Interface mutations in a minibinder against a bacteriocin immunity protein

The target was a bacteriocin immunity protein from Lactobacillaceae: MNQTDIDREKAKNNIKKLLQQLDQTSARPAELLDIIDVLLQVYSKLDQTKEPAVLINHLINYLRSTALKGKLHFPPAEEKIIIELEILGQKAGINGNYLGGYNDKSQFYNIFEQVPYRK

The starting design was a 92-residue minibinder: GVTLEEILAAAREIDANADQDNFDLILRAAELSVQYFVRLKREGRTGEFEEVFRQILRASKDPFFQRQLLRIVYRLFPDSEVDPFERLVEAS

Co-folded model of the target and the binder:
């Protein structure tokens, strides 16, 4: 198994754990719902991407930016998982320097997929 | 397109695999459900949402799936219209 396959599986497992942790919260602010939508979408796209670290880098940039906008605070268990994903995304190297649309949820959907409407 | 019977079959597989890692089965059933409800809304058939939602809730009792199903309602309806669906999930 090459490093790309290891990174893909690690990313999928961490996203699954994060989604399960987030599901236990009763509060549903709009920014959290958007983050959950993107986590679900990225989970499904990880099997298809040739560059899982790049996809995770984009995910984390979106997640951190959106969490800041919504003033979201992640408990230690969730923060630990997010940090593990950040470390994995750092393997993409310099990709973060030229990300466009990182505040835009549509970047994770292709033209044939419906971006989930949020009220 | 996706049929209600396909959703119900996918939902039943979640519970049939409750003693295993069924995360991917949950996501498949949720994705099929999203496609179906989005189509109902596009076709102006939102009056059917509550009955379809009820049938899917009967097909799977998995709490994580039922919350994903409720998230479809949060995406498709304003806050003033979600109470009936929340009550259905609570009654499950």
């Amino acid at each position: 198994m090459n490093q790309t396959d290891i990174d893909r599986e690690k990313a999928k497992n961490n996203i699954k754990k994060l989604l399960q942790q987030l599901d236990q919260t009763s509060a549903r602010p709009a920014e959290l719902l958007d983050i959950i939508d993107v986590l679900l979408q990225v989970y499904s796209k990880l099997d298809q991407t040739k560059e899982p670290a790049v996809l995770i880098n984009h995910l984390i940039n979106y997640l951190r930016s959106t969490a800041l906008k919504g003033k979201l605070h992640f408990p230690p268990a969730e923060e630990k998982i997010i940090i593990e994903l950040e470390i994995l995304g750092q393997k993409a190297g310099i990709n973060g320097n030229y990300l466009g649309g990182y505040n835009d949820k549509s970047q994770f959907y292709n033209i044939f997929e419906q971006v989930p409407y949020r009220k | 397109g996706v049929t209600l019977e396909e959703i119900l079959a996918a939902a039943r597989e979640i519970d049939a695999n409750a003693d295993q890692d069924n995360f991917d089965l949950i996501l498949r059933a949720a994705e099929l459900s999203v496609q179906y409800f989005v189509r109902l809304k596009r076709e102006g058939r939102t009056g059917e949402f509550e009955e379809v939602f009820r049938q899917i809730l009967r097909a799977s009792k998995d709490p994580f799936f039922q919350r994903q199903l409720l998230r479809i309602v949060y995406r498709l309806f304003p806050d003033s219209e979600v109470d009936p669906f929340e009550r259905l999930v609570e009654a499950s």

The site was a largely helical surface with a hydrophobic centre, formed by target I36, L40 and Y43, and a charged rim that included target K16, D23 and D37. The binder met it mainly with F23, D24 and L27 from helix 2 and F64, R67, Q68, R71 and R75 from helix 4. All structures and binding outcomes described here were predicted by computation rather than measured. Each variant was made from, and compared with, the best design so far, termed the incumbent. Mutations always refer to the binder, and target residues are labelled as such.

The R75I variant was predicted to bind less tightly than the starting design. R75 had formed a salt bridge with target D37 and rested against target P116, whereas the variant could not be placed with confidence. Isoleucine offers a carboxylate neither charge nor hydrogen bonds, which may explain the loss.

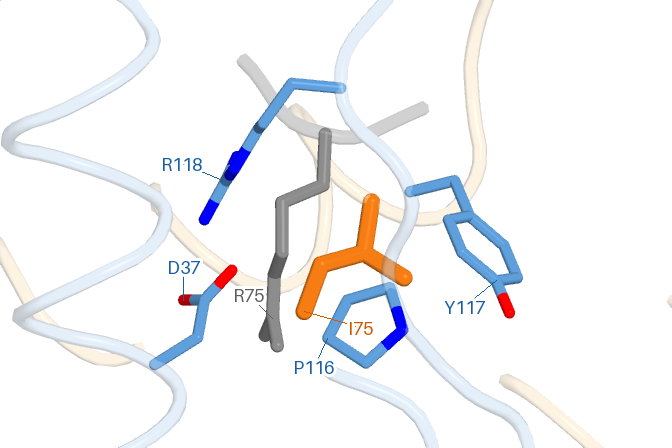
R75I near target D37, P116, Y117 and R118, with the old side chain in gray, the new one in orange and target residues in blue. Each close-up shows one of several predicted models, with close polar atoms joined by dashes; some don't hold up in repeat predictions, and the text doesn't count them.

Predicted affinity after Q35A stood about level with that of the incumbent. Neither glutamine nor alanine at this helix 2 position made a lasting contact with the target, and the starting design was retained.

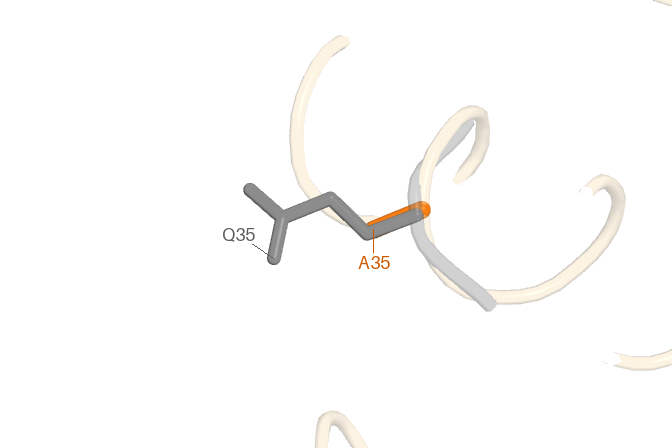
Q35A, with no target residue close enough to be drawn.

Under F23N+F77W, computed affinity went down sharply. F23 had lain against target K16 and Y43, while the loop residue F77 had no stable target partner. No reliable pose emerged for the variant. Exchanging an interface ring for a small amide was a plausible cause, although the two mutations were not separated.

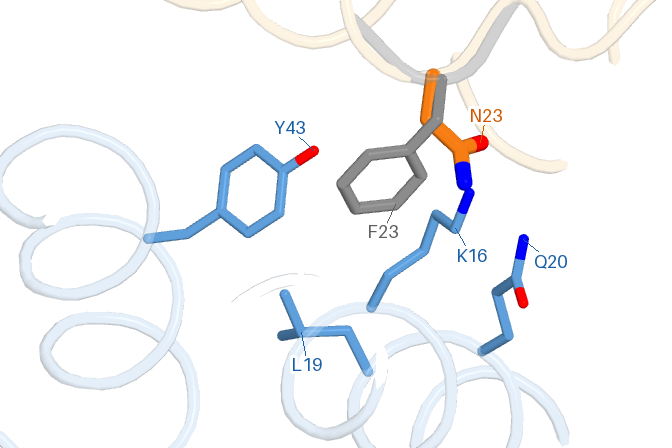
F23N laid onto the earlier design's pose, beside target K16, L19, Q20 and Y43.

Introduced into the incumbent, F23Q+V38H produced a large loss in predicted binding. V38, further along helix 2, had only grazed target Q114, and the variant's placement was uncertain. A second loss involving an amide at position 23 suggested that target Y43 and the aliphatic stem of target K16 prefer a hydrophobic partner, though V38H may have contributed.

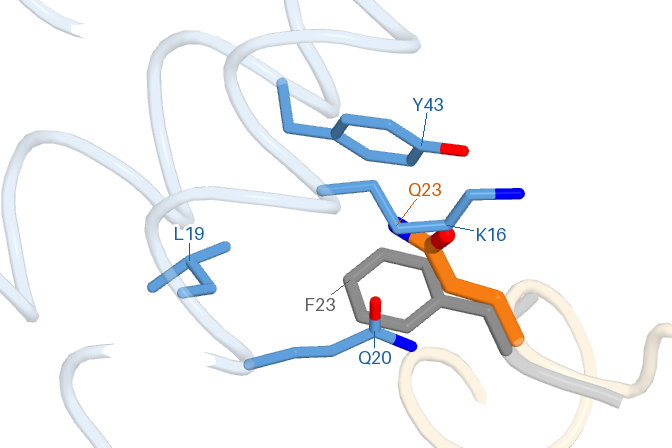
F23Q superimposed on the earlier pose, with target K16, L19, Q20 and Y43.

When K41T was examined, modelled binding was essentially unaffected. Neither side chain engaged the target consistently from this part of helix 2, and the mutation was not kept.

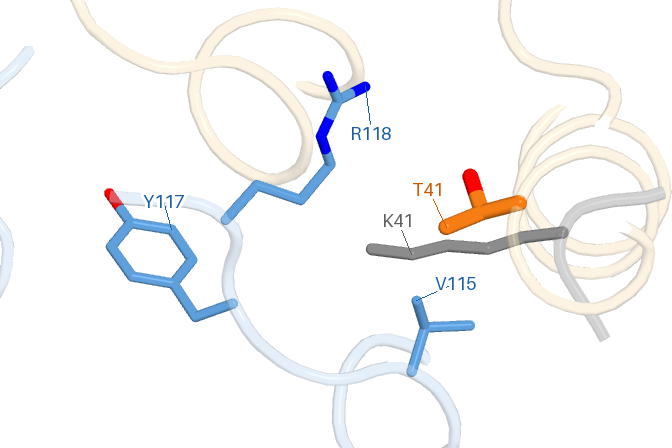
K41T near target V115, Y117 and R118.

The F77G variant was predicted to bind less tightly than the incumbent. Contacts did not explain this, since F77 had made no persistent ones with the target and the variant gave no dependable complex. Glycine may have loosened the loop after helix 4.

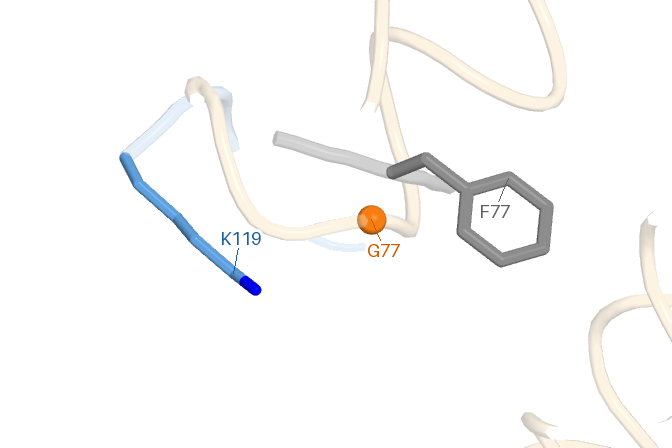
F77G near target K119.

Computed affinity after R67W+L76F stood far below that of the incumbent. R67 had packed against target D23 and formed a salt bridge with it, despite the nearby positive charge of target R28. L76, also in helix 4, had no regular target contact. The variant's pose was unresolved, but tryptophan cannot replace an ion pair, and either ring may have been difficult to accommodate.

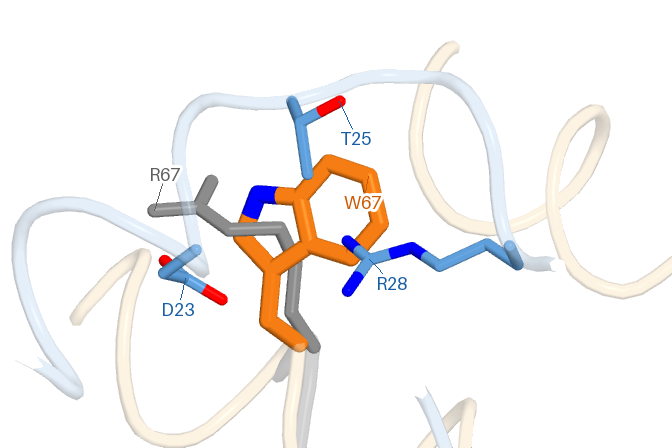
R67W laid onto the earlier pose, beside target D23, T25 and R28.

Under R75Q+F77L, predicted affinity went up markedly, and this variant became the incumbent. In place of the arginine's salt bridge, Q75 hydrogen-bonded to target D34 and D37 and lay against target R118. L77, like F77, had no steady hold on the target. Helix 2 also engaged more fully: E31 hydrogen-bonded to target S44, V34 met target P116, and Q35 bonded to the backbone of target Q114. A neutral amide may suit a patch where acids sit beside an arginine, but neither mutation was tested alone.

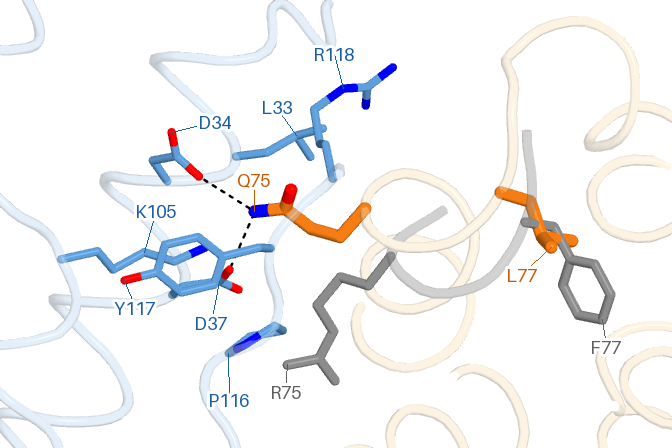
R75Q+F77L with target L33, D34, D37, K105, P116 and R118.

Introduced into the new incumbent, L27Y+R42N produced a large loss in modelled binding. In helix 2, Y27 kept the leucine's contacts with target L40 and Y43 and added target L19, while N42 preserved a hydrogen bond to target Q114. The backbone partner of K41 changed from target R118 to Y117. These contacts gave no clear reason for the loss, although tyrosine may have been too large for the centre of the interface.

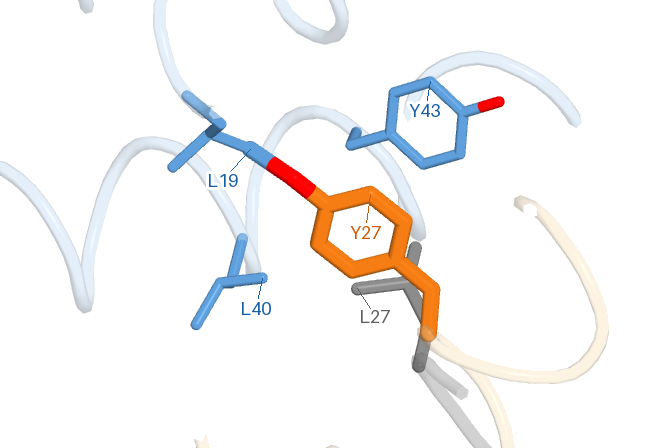
L27Y beside target L19, L40 and Y43.

Q35M was examined next, and predicted binding was diminished. Methionine lost the glutamine's hydrogen bond to the backbone of target Q114 and only brushed that residue, and R42 lost its bond to it as well. Y74 gained a hydrogen bond to target R28, apparently too little to compensate. Position 35, indifferent to alanine in the starting design, seemed to matter once it reached the target.

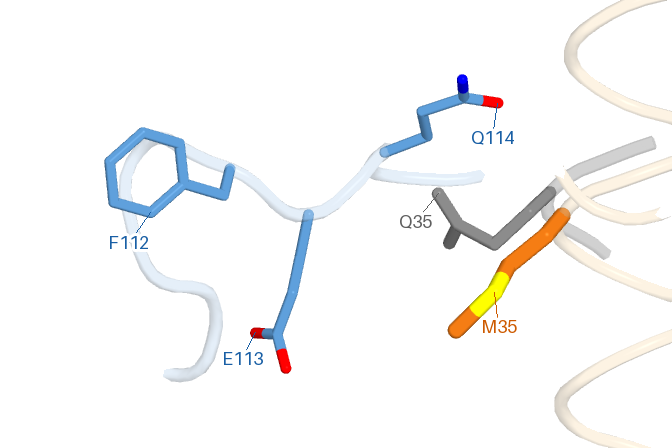
Q35M beside target F112, E113 and Q114.

The R67Y+Q75H variant was predicted to bind far less tightly than the incumbent. Y67 gave up the salt bridge and scarcely reached target D23 and R28. H75 bonded to target D37 and the backbone of target Y117, but no longer to target D34. The binder shifted, and although R71 gained a salt bridge with target D37, helix 2 lost contacts with target L40, S44 and P116. Changes on one helix thus appeared to unseat the other.

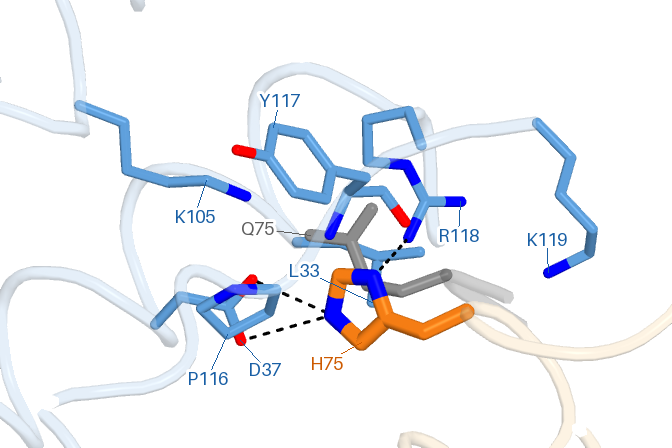
Q75H among target L33, D37, K105, P116, Y117 and R118.

Modelled affinity after Y74R+L76G stood far below that of the incumbent. At the end of helix 4, Y74 had rested on target R28 and L33, with its backbone bonded to target R118, and L76 had covered target P116. No trustworthy pose was obtained. Placing a positive charge near two target arginines and removing the leucine's packing could each have been costly.

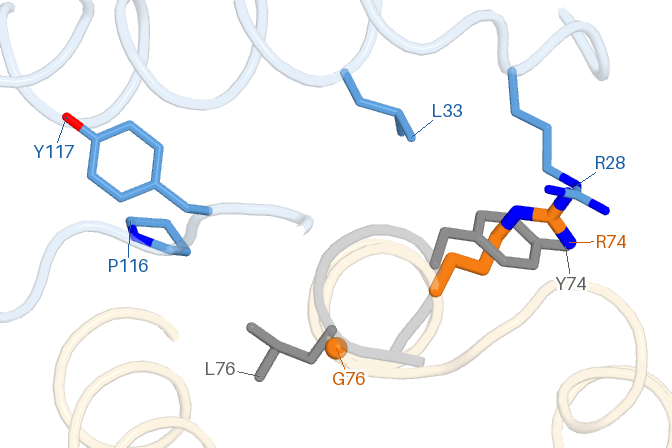
Y74R+L76G laid onto the earlier pose, with target R28, L33, P116 and Y117.

Under Q35A+Y74R, predicted affinity went down steeply. The mutations removed both the amide that bonded to target Q114 and the ring that lay on target R28 and L33, and the binder could not be positioned reliably. Y74R was common to two large losses, which cast suspicion on it without isolating its effect.

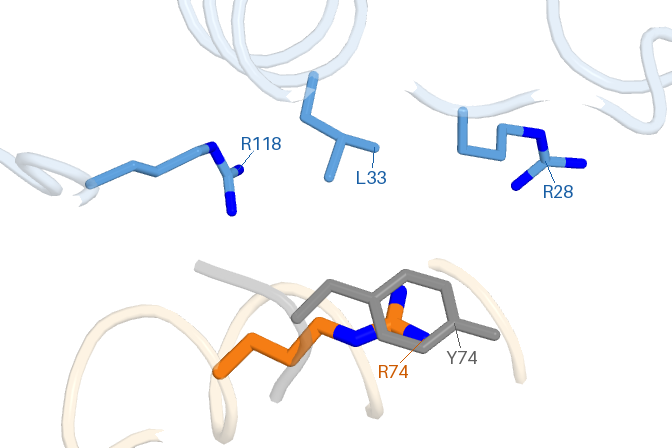
Y74R near target R28, L33 and R118.

Introduced into the incumbent, R42K+R71Y produced a loss in computed binding. K42 still hydrogen-bonded to target Q114. Y71 preserved packing against target L33 and I36 but reduced the salt bridge with target D23 to a hydrogen bond, while Q75 exchanged its bond to target D37 for one to the backbone of target L33. Loss of the charge at position 71 seemed a likelier cause than the conservative change at 42.

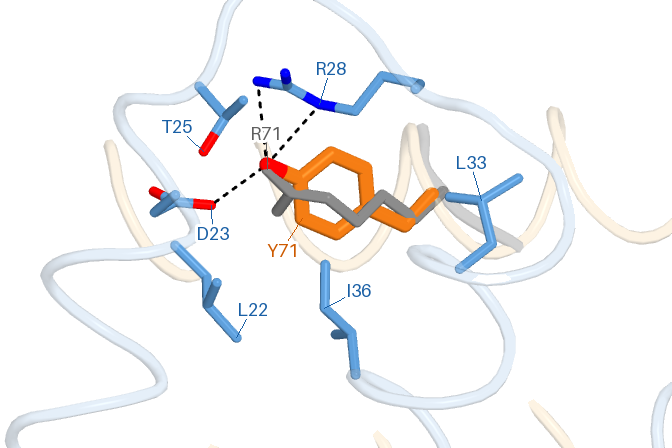
R71Y among target L22, D23, T25, R28, L33 and I36.

When F23M+Q75N was examined, predicted binding was greatly diminished. M23 touched target K16 and Q20 but lost the ring's contact with target Y43. N75, one methylene shorter than glutamine, retained target D37 and R118 but not target D34, and E31 lost its bond to target S44. Shape and reach may therefore have mattered even where the general chemistry was conserved.

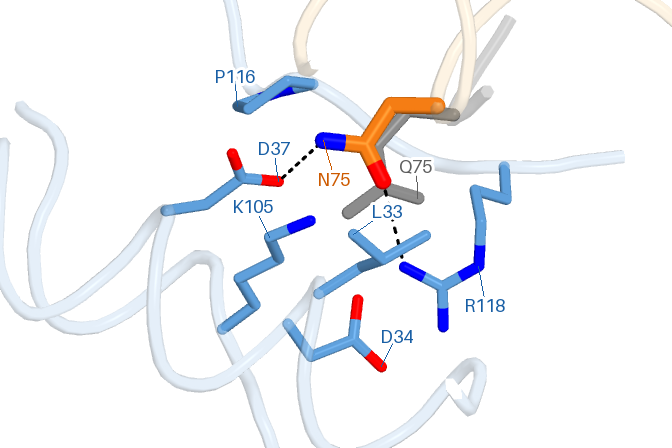
Q75N with target L33, D34, D37, K105, P116 and R118.

The K41H+R67S variant was expected to bind less tightly than the incumbent. H41 lost the lysine's hydrogen bond to the backbone of target R118, and S67 replaced the salt bridge to target D23 with a bond to its backbone. As with R67Y+Q75H, the binder shifted and helix 2 lost contacts with target L40, S44 and P116. The recurrence suggested that R67 helped to set the binder's orientation.

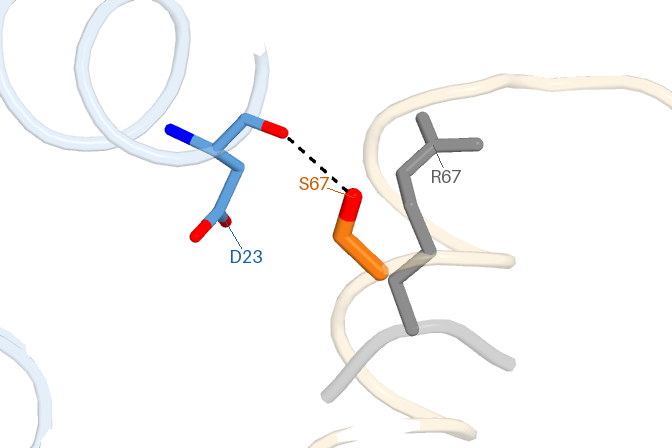
R67S beside target D23.

Predicted affinity after D79E stood roughly level with that of the incumbent, which was retained. D79, in helix 5, had formed salt bridges with target R28 and R118, and E79 maintained neither. These ion pairs may have been worth little, as is common near solvent, or a new hydrogen bond from Q75 to target R118 may have offset their loss.

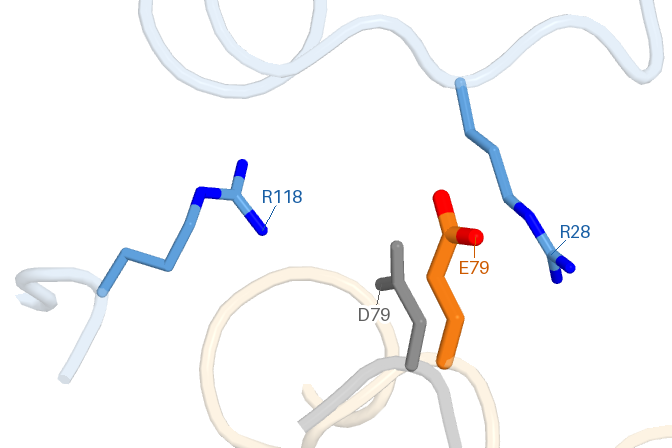
D79E near target R28 and R118.

Under A30Y+D83E, computed affinity went up, and both mutations were carried forward. Where alanine had made no lasting contact, Y30 extended from helix 2 to pack against target L40 and hydrogen-bond to target D37. Q75 traded its bonds to target D34 and D37 for one to target K105, while D24 lost its bond to target Y43 and came near the like charge of target D47. Position 83, in helix 5, remained outside the interface, so the tyrosine was the probable, though unisolated, source of the gain.

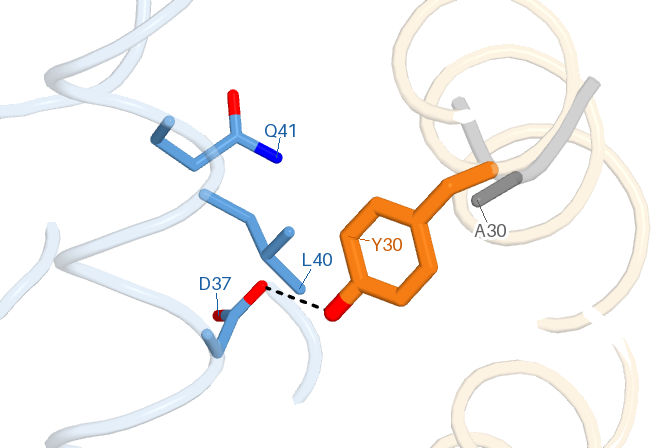
A30Y beside target D37, L40 and Q41.

Introduced into that incumbent, L27V produced a gain in predicted binding and was kept. In this background L27 had contacted only target L40, whereas V27 packed against both target L40 and Y43. D24 recovered its hydrogen bond to target Y43 and gained a salt bridge with target K12, although R42 lost its bond to target Q114. With Y30 one turn away, the smaller side chain may have let helix 2 settle more closely.

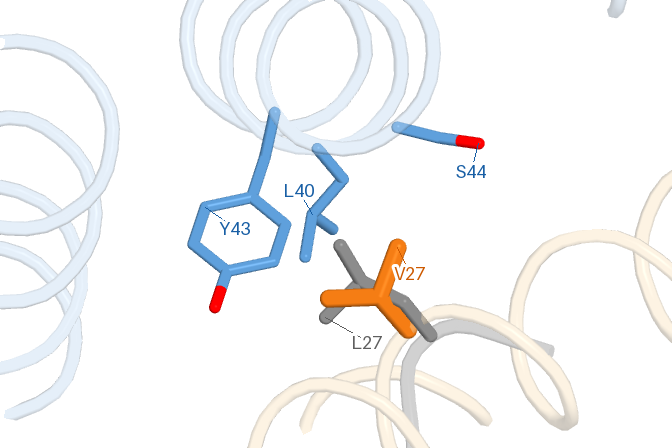
L27V beside target L40, Y43 and S44.

The best design overall carried L27V+A30Y+R75Q+F77L+D83E, had a confidently modelled interface and was predicted to bind far more tightly than the start: GVTLEEILAAAREIDANADQDNFDLIVRAYELSVQYFVRLKREGRTGEFEEVFRQILRASKDPFFQRQLLRIVYQLLPDSEVEPFERLVEAS

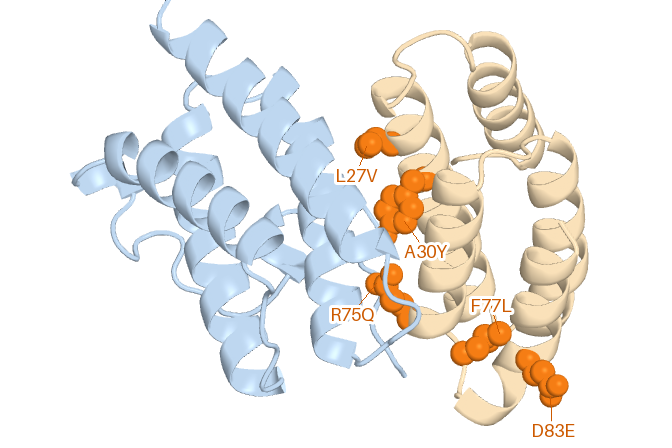
The final complex, with the target in pale blue, the binder in pale orange and side chains that differ from the start as orange spheres.

Against this target, the predictions favored a closely fitted hydrophobic face on helix 2. This meant phenylalanine at 23 against target K16, L19 and Y43, a compact valine at 27 against target L40 and Y43, and tyrosine at 30 spanning target L40 and D37. Around it, the acids D21, D24 and E31 paired with target K16, K12 and K45, respectively. V34 and V38 covered target P116, and glutamine at 35 supplied a hydrogen bond to the backbone of target Q114.

On helix 4, the predictions favored arginines at 67 and 71 facing target D23, tyrosine at 74 against target R28 and L33, glutamine at 75 in the mixed-charge patch around target D37 and K105, and leucine at 76 on target P116. Isoleucine at 75, methionine at 35 and glycine at 77 each lowered predicted affinity on their own. On the less certain evidence of paired mutations, the predictions also argued against removing the ring at 23, placing a bulky aromatic at 27, neutralizing 67 or 71, and introducing a positive charge at 74.